# Substitutions in a nanobody against a CENP-V/GFA domain protein

The target is a CENP-V/GFA domain-containing protein from Gammaproteobacteria.

Target sequence: MISGQCHCGNVHIAIPKMTPTATSCNCSICYRLGAIWGHLTEQEVQITVGDAPLKSYSHGDNMIRFHHCSECGCQTHYSCVESGPDARLSVNYRMFDPTMLEQTQVRQLDGADTWQFIE

Starting nanobody, numbered sequentially: QVQLVESGGGLVQPGGSLRLSCVASGFSRSDIMIARMGWFRQAPGKEREGLSLINIHNGGRTSYSDSVKGRFTISRDNAKNTVYLQMNSLKPEDTAVYYCVAGAFHGEDPYQYWGQGTQVTVSS

A model of the two together, with the target as the first chain:
């Protein structure tokens, strides 16, 4: 298991291994978050929350929740409103040691306009 | 699992209007987050043509092909997985089967799900 955490350590993320690719999306919310998403499933990711609760934000049709640590504000992951073992749970690779990004190919997604990956 | 069902097609005179609806269903057992919906059409003997998209999770931003820009308007019901296509100033060349499409948030395929289509006929 590979682990990451929010800045204050309240939220801990464990995953089996780095995903081969990661997504940097320029849609309105992803642009403001500055996140680099590793796309996994609910059963693959272990989230451990300490004394401060997670807080979440949902926009539009309330199908996606963006989670952050209520103590330090770090965006840790996003999840589906509908839960299940195969449900997408995407971790923010900025919660991991910065050198871990060398083990994944970050792809740019034009989520704001064309809905296509930019190479 | 995810199903898209179009309605509102039919016969209309040139210069007329139609409003198409598309209802997305099947999410009760689905782990899929629908992030965009839109419309394609296919006229007899022609290739499928993309018409319009709406971003469901990103403030409802829309895009249009040049062939329908200014005449067609895509919209959605924020409380439902439903999108609409308001088609105004219809022309005989708009005669086609109209397909609803959808794609998942951060998905590899922007048009992963397709409806069965609804016929629109503009007859002069």
């Amino acid at each position: 298991m590979i682990s990451g955490q929010c800045h204050c350590g309240n939220v801990h993320i464990a995953i089996p291994k780095m995903t081969p690719t990661a997504t940097s999306c320029n849609c309105s919310i992803c642009y403001r978050l500055g996140a680099i998403w590793g796309h996994l499933t609910e059963q693959e990711v272990q989230i451990t929350v300490g004394d401060a609760p997670l807080k979440s934000y949902s926009h539009g049709d309330n199908m996606i929740r963006f989670h952050h640590c209520s103590e330090c504000g770090c965006q840790t992951h996003y999840s589906c409103v509908e839960s299940g073992p195969d449900a997408r749970l995407s971790v923010n690779y900025r919660m991991f040691d910065p050198t871990m990004l060398e083990q994944t190919q970050v792809r740019q997604l034009d989520g704001a306009d064309t809905w296509q990956f930019i190479e | 699992q995810v199903q898209l069902v179009e309605s509102g097609g039919g016969l209309v005179q040139p210069g007329g209007s139609l409003r198409l609806s598309c209802v997305a269903s099947g999410f009760s057992r689905s782990d899929i987050m629908i992030a965009r919906m839109g419309w394609f059409r296919q006229a007899p003997g022609k290739e499928r043509e993309g018409l319009s998209l709406i971003n469901i999770h990103n403030g409802g931003r829309t895009s249009y092909s040049d062939s329908v820009k200014g005449r067609f308007t895509i919209s959605r019901d924020n409380a439902k997985n439903t999108v609409y296509l308001q088609m105004n100033s219809l022309k005989p060349e708009d005669t086609a089967v109209y397909y609803c499409v959808a794609g998942a948030f951060h998905g590899e395929d922007p048009y992963q799900y397709w409806g069965q289509g609804t016929q629109v006929t503009v007859s002069s």

None of these binders has been made or tested, and all structures and binding effects are predictions.

## 1. S28Y+F105I

With S28Y+F105I, the binder's predicted association with the target deteriorates, so the starting design remains the template, the best design so far. In the template, CDR3 residue F105 rests against target I64, F66 and Y78, and its backbone hydrogen-bonds to target R88. CDR1 residue S28 only grazes target E82. The mutant cannot be placed reliably; lost aromatic packing is a plausible cause, but neither substitution is isolated.

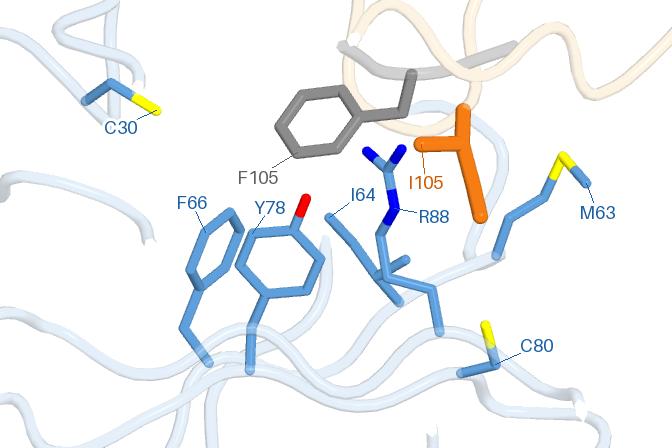
F105I near target I64, F66, Y78 and R88, with the old side chain gray, the new one orange and target residues blue. Dashes in these pictures mark polar contacts in a single prediction; only those that persist from model to model count as bonds in the text.

## 2. D31N+E108Y

In the D31N+E108Y mutant, modelled binding is weaker than in the template, which is retained. Binder D31 in CDR1 lies against target D86 and A87, while E108 in CDR3 forms a salt bridge with target R107. Tyrosine cannot supply that charge pairing, which may contribute, although the mutant yields no dependable complex to inspect.

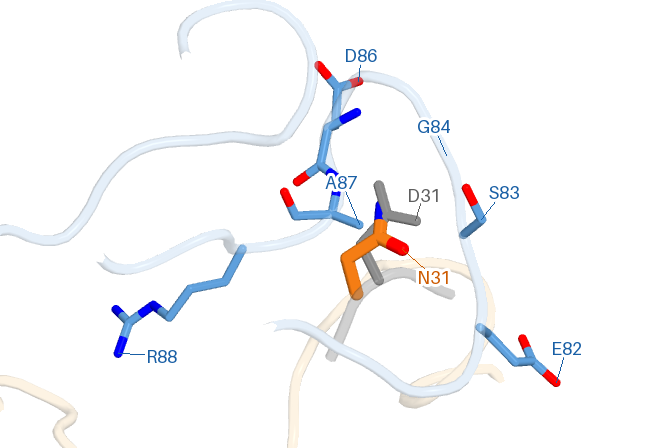
D31N beside target D86, A87 and R88.

## 3. I56N

The I56N mutant's predicted binding roughly parallels that of the template, and the substitution is not kept. In CDR2, I56 touches target D61, whereas asparagine finds no lasting partner. This contact between a hydrocarbon side chain and an acidic residue appears to be worth little.

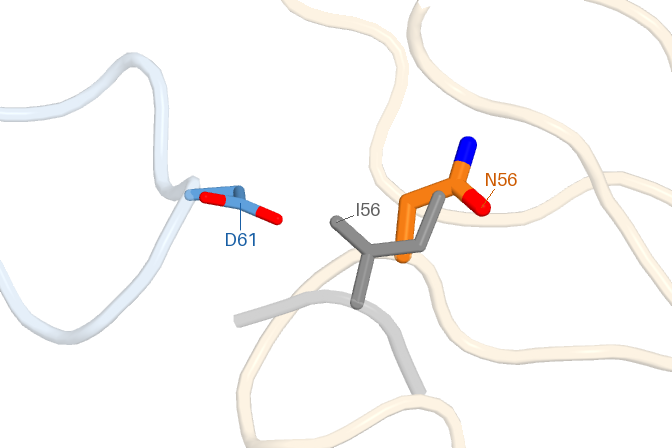
I56N beside target D61.

## 4. H57F+N58E

In terms of predicted binding, H57F+N58E makes the binder far superior to the template, which it replaces. Beforehand, both CDR2 residues merely brush the target, H57 at H59 and I64, and N58 at C27 and S28.

Binder F57 now nestles among target C27, I29, H59, G60, I64 and F66, and its backbone hydrogen-bonds to H59. Binder E58 lies against target C27 and S28, hydrogen-bonding to both the backbone and side chain of S28. The phenyl ring probably suits this largely nonpolar patch, and glutamate offers a longer reach than asparagine, but their contributions cannot be separated.

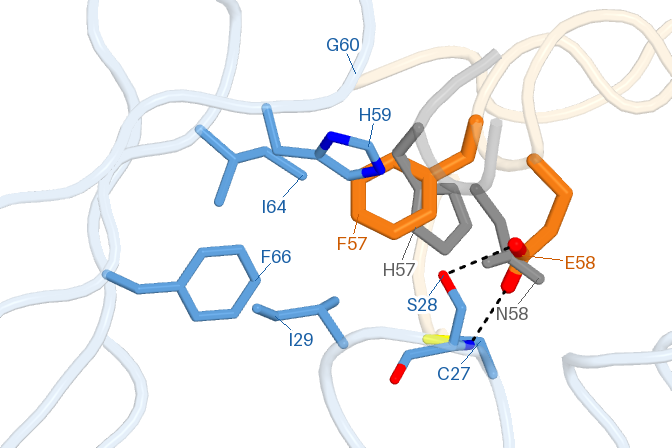
H57F+N58E among target C27, S28, I29, H59, G60, I64 and F66.

## 5. F57L+H106W

F57L+H106W leaves the binder's computed hold on the target far looser, and the template stands. Its CDR3 residue H106 is enclosed by target C25, W37, H39, Y78 and L109, with a hydrogen bond to Y78 and another from its backbone to target R88. The mutant has no well-defined binding mode. Tryptophan may be too large for this site, and leucine may cover less of the patch under binder F57.

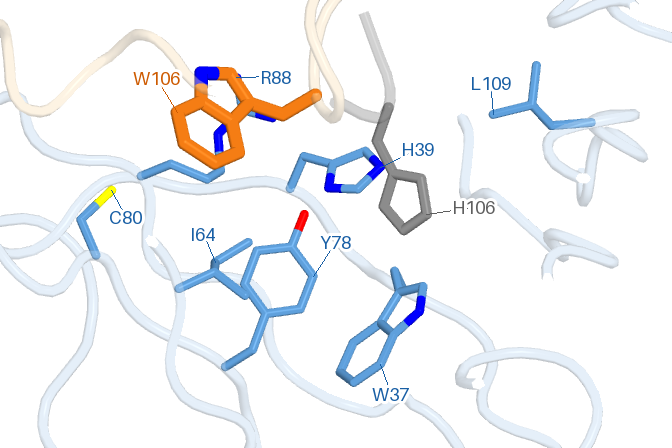
H106W among target W37, H39, Y78 and L109.

## 6. D31R+P110V

After D31R+P110V, predicted affinity is higher, and this mutant becomes the template. Binder D31 only skims target D86, A87 and R88, whereas R31 extends along target C80, E82, S83, G84 and A87. A long cationic side chain plausibly suits this acidic loop.

In CDR3, V110 keeps proline's contact with target Q116 but loses that with W115. Elsewhere, binder E58 gains contact with target A112, and binder R61 hydrogen-bonds to the A112 backbone. Either substitution could underlie the improvement.

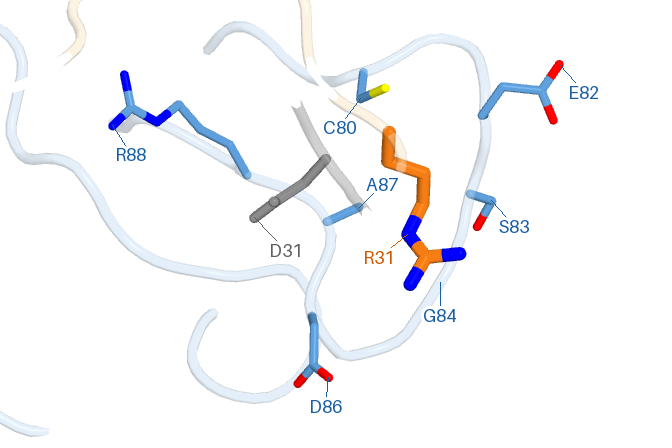
D31R along target C80, E82, S83, G84, D86 and A87.

## 7. R29S

With R29S, the predicted association seems to hold, and the template is unchanged. Neither arginine nor serine at this CDR1 position engages the target consistently, which fits the neutral result.

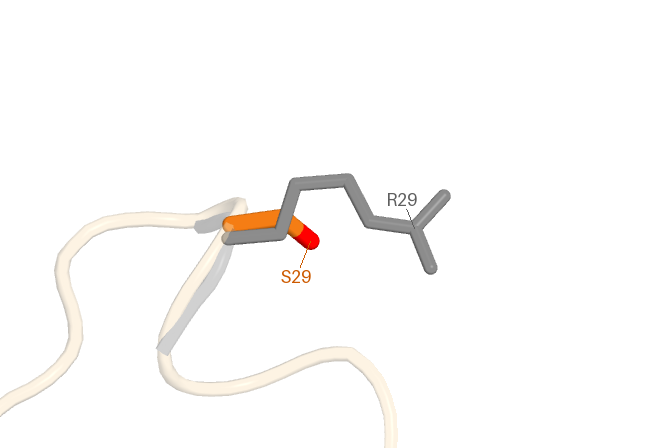
R29S, with no target residue near enough to draw.

## 8. M33Y+G107W

In the M33Y+G107W mutant, computed binding is far weaker than in the template, and both substitutions are dropped. CDR1 residue M33 fits against target M63, I64, Y78, C80 and R88. Tyrosine keeps M63 and I64 but trades the rest for target D61, hydrogen-bonding to its backbone. In CDR3, W107 reaches target R88, where glycine has no stable contact. Binder F57 meanwhile loses target G60 and I64, suggesting that the added bulk disturbs neighbouring packing.

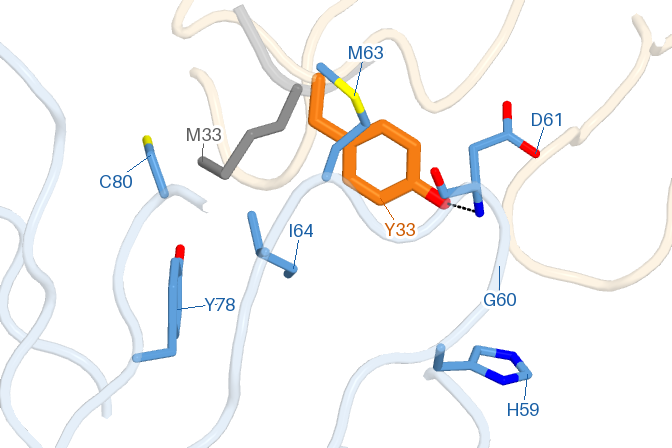
M33Y near target D61, M63, I64, Y78 and C80.

## 9. H106L

The H106L mutant's predicted binding falls far short of the template's, so histidine stays. Leucine can reproduce neither the hydrogen bond to target Y78 nor the flat ring lodged among target C25, W37, H39, Y78 and L109, and no trustworthy complex emerges. This single substitution implies that hydrophobicity alone does not satisfy the site.

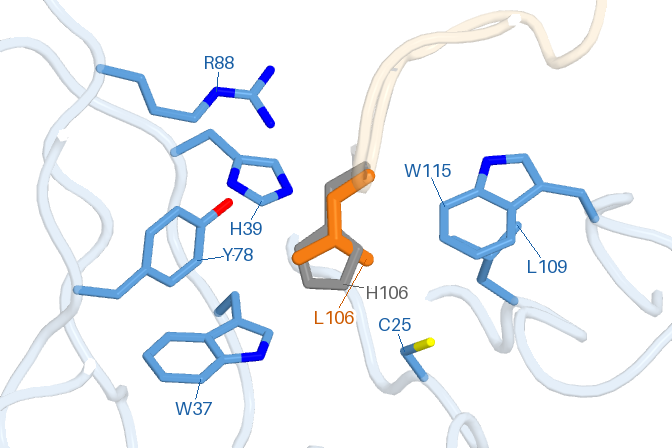
H106L among target C25, W37, H39, Y78 and L109.

## 10. R36L+V110F

For binding the target, R36L+V110F is expected to make the binder superior to the template, and both substitutions carry forward. In CDR1, R36 contacts target W115, while L36 covers both T114 and W115, plausibly a better nonpolar match. Binder F110 touches target Q116 more lightly than valine does.

Elsewhere, binder R31 and N55 gain hydrogen bonds to the backbones of target E82 and A112, respectively, and binder F57 reaches target W115. Binder R31 loses target G84, and binder M33 loses target C80 and R88. The benefit cannot be assigned to one substitution.

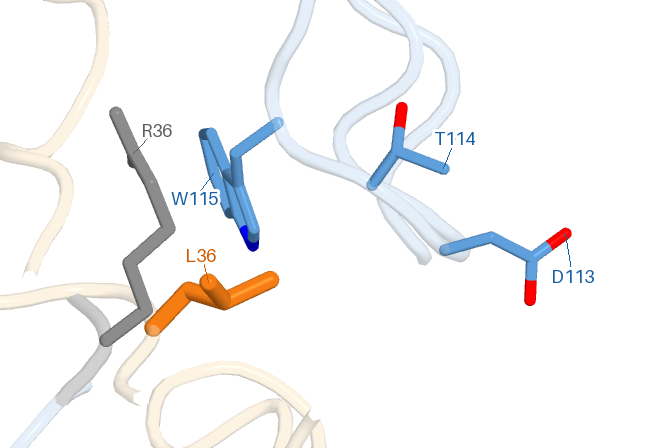
R36L beside target D113, T114 and W115.

## 11. A35Y+G107K

A35Y+G107K leaves the modelled grip on the target far looser than the template's and is discarded. CDR1 residue A35 sits against target W115, and binder G107 grazes target F117. The mutant's placement is uncertain, so crowding at one or both of these small residues is only an inference.

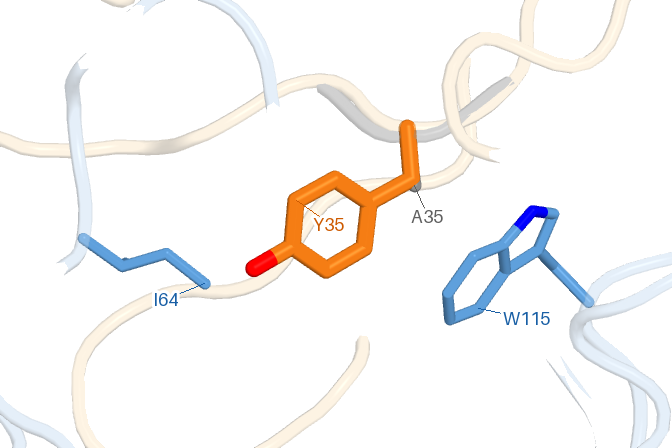
A35Y overlaid on the template's pose, near target I64 and W115.

## 12. E58D+H106L

After E58D+H106L, computed affinity is far lower, and the template is kept. The shorter binder D58 still touches target C27 and S28 and bonds to the S28 backbone, but loses the hydrogen bond to its side chain. Binder L106 maintains none of histidine's contacts.

The binder also shifts: its R31 exchanges target E82 for D86, and its M33 exchanges target M63 for C80 and R88. Given mutant 9, H106L could account for the decline, leaving the cost of E58D unknown.

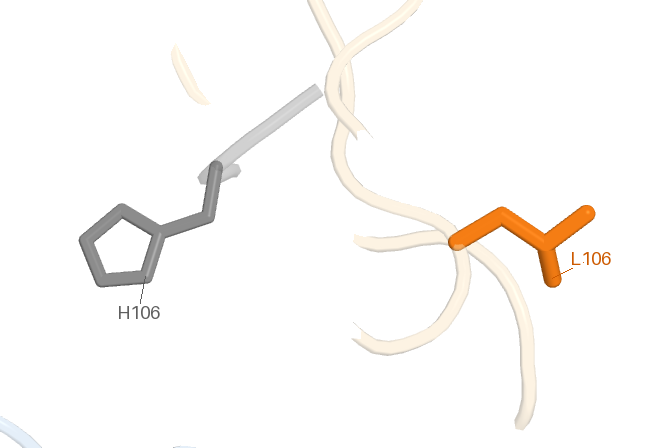
H106L, with the template overlaid on the mutant's pose and no target residue near enough to draw.

## 13. L36T+F105I

With L36T+F105I, the predicted association deteriorates sharply, and neither substitution is adopted. Binder T36 retains target W115 but loses T114. Binder I105 keeps target W115 and the backbone hydrogen bond to R88, but gives up target I64 and Y78 for M63. Binder R31 and R61 also lose their hydrogen bonds to the target backbone. F105I appears in mutant 1 as well, hinting that the ring matters, although it is never varied alone.

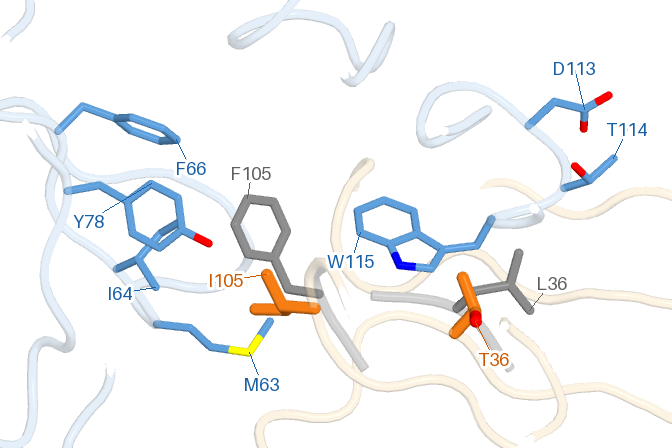
L36T+F105I near target M63, I64, Y78, T114 and W115.

## 14. A35N+R61Y

In the A35N+R61Y mutant, binding is predicted to be far weaker than in the template, which remains in place. CDR2 residue R61 hydrogen-bonds to the backbone of target A112 and forms a salt bridge with target D113. Tyrosine removes the charge, while asparagine may fit poorly where binder A35 meets target W115. Without a reliable mutant complex, both explanations are tentative.

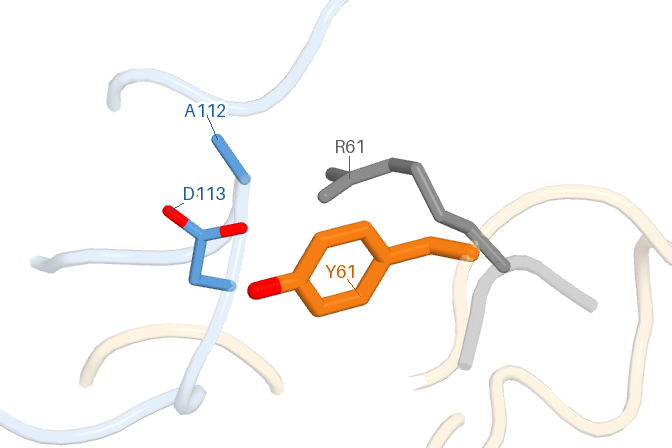
R61Y overlaid on the template's pose, beside target A112 and D113.

## 15. E58T+D109I

The E58T+D109I mutant greatly underperforms the template in modelled binding and is set aside. Threonine is probably too short to reproduce the hydrogen bonds from binder E58 to target S28. In CDR3, D109 touches target F117 and forms a salt bridge with target R107 that isoleucine cannot make. Either loss could explain why the mutant finds no convincing orientation.

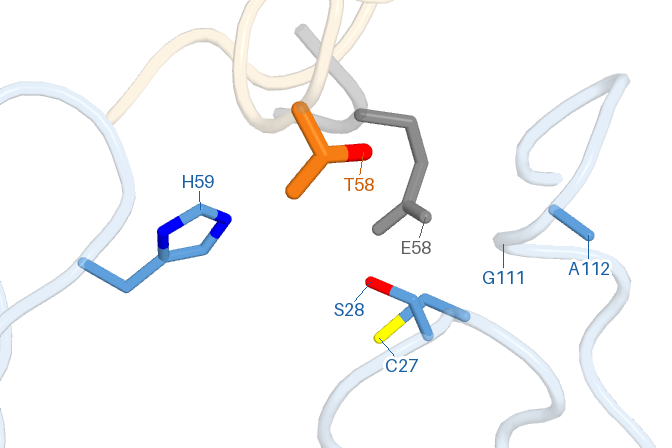
E58T overlaid on the template's pose, near target C27, S28 and A112.

## 16. L36I

In terms of predicted binding, L36I makes the binder superior to the template, and it is kept. Both isomers lie against target T114 and W115, so the contacts do not explain the gain.

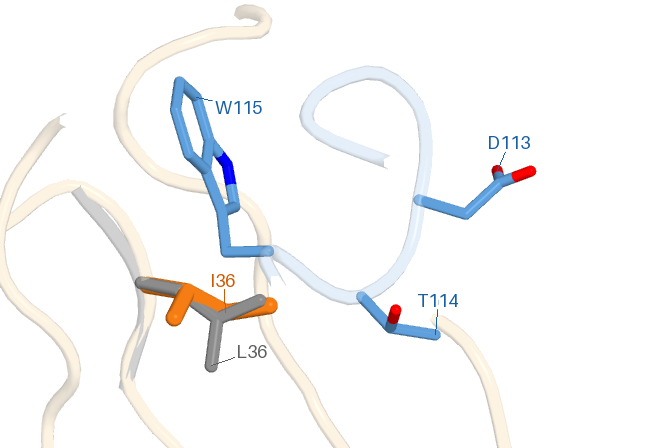
L36I beside target D113, T114 and W115.

## What the predictions favor

Mutant 16 is the best design overall. It carries D31R+R36I+H57F+N58E+P110F, has a confidently modelled interface and is predicted to bind far better than the starting design.

Final sequence: QVQLVESGGGLVQPGGSLRLSCVASGFSRSRIMIAIMGWFRQAPGKEREGLSLINIFEGGRTSYSDSVKGRFTISRDNAKNTVYLQMNSLKPEDTAVYYCVAGAFHGEDFYQYWGQGTQVTVSS

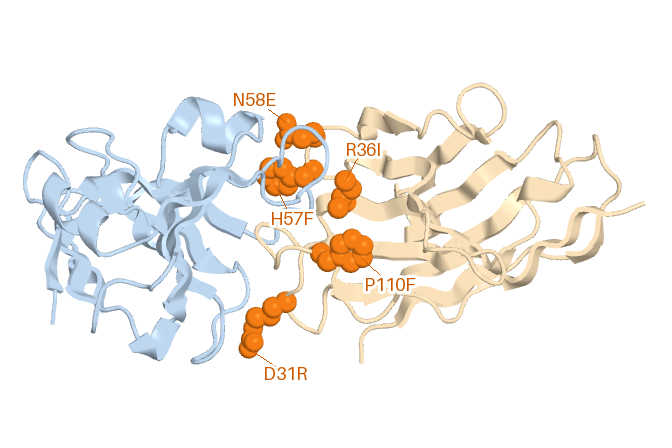
The final complex, with the target pale blue, the binder pale orange and side chains that differ from the start as orange spheres.

The clearest preferences, each supported by a single substitution, are histidine over leucine at binder position 106, where it hydrogen-bonds to target Y78, and isoleucine over leucine at position 36, against target T114 and W115.

Paired substitutions suggest the rest. For the target's nonpolar surface, including I29, M63, I64, F66, Y78 and W115, the predictions favor phenylalanine at binder positions 57 and 105, flexible methionine at 33 and small alanine at 35. For polar contacts, they favor long, charged binder side chains: R31 at the backbone of target E82 and S83, E58 at target S28, and R61 at target A112 and D113.

Binder positions 29 and 56 tolerate the substitutions tried. The predictions argue against replacing binder H106 and, less directly, against enlarging binder residues 33, 35 or 107, removing the rings at 57 or 105, shortening 58, or removing the charges at 61, 108 or 109.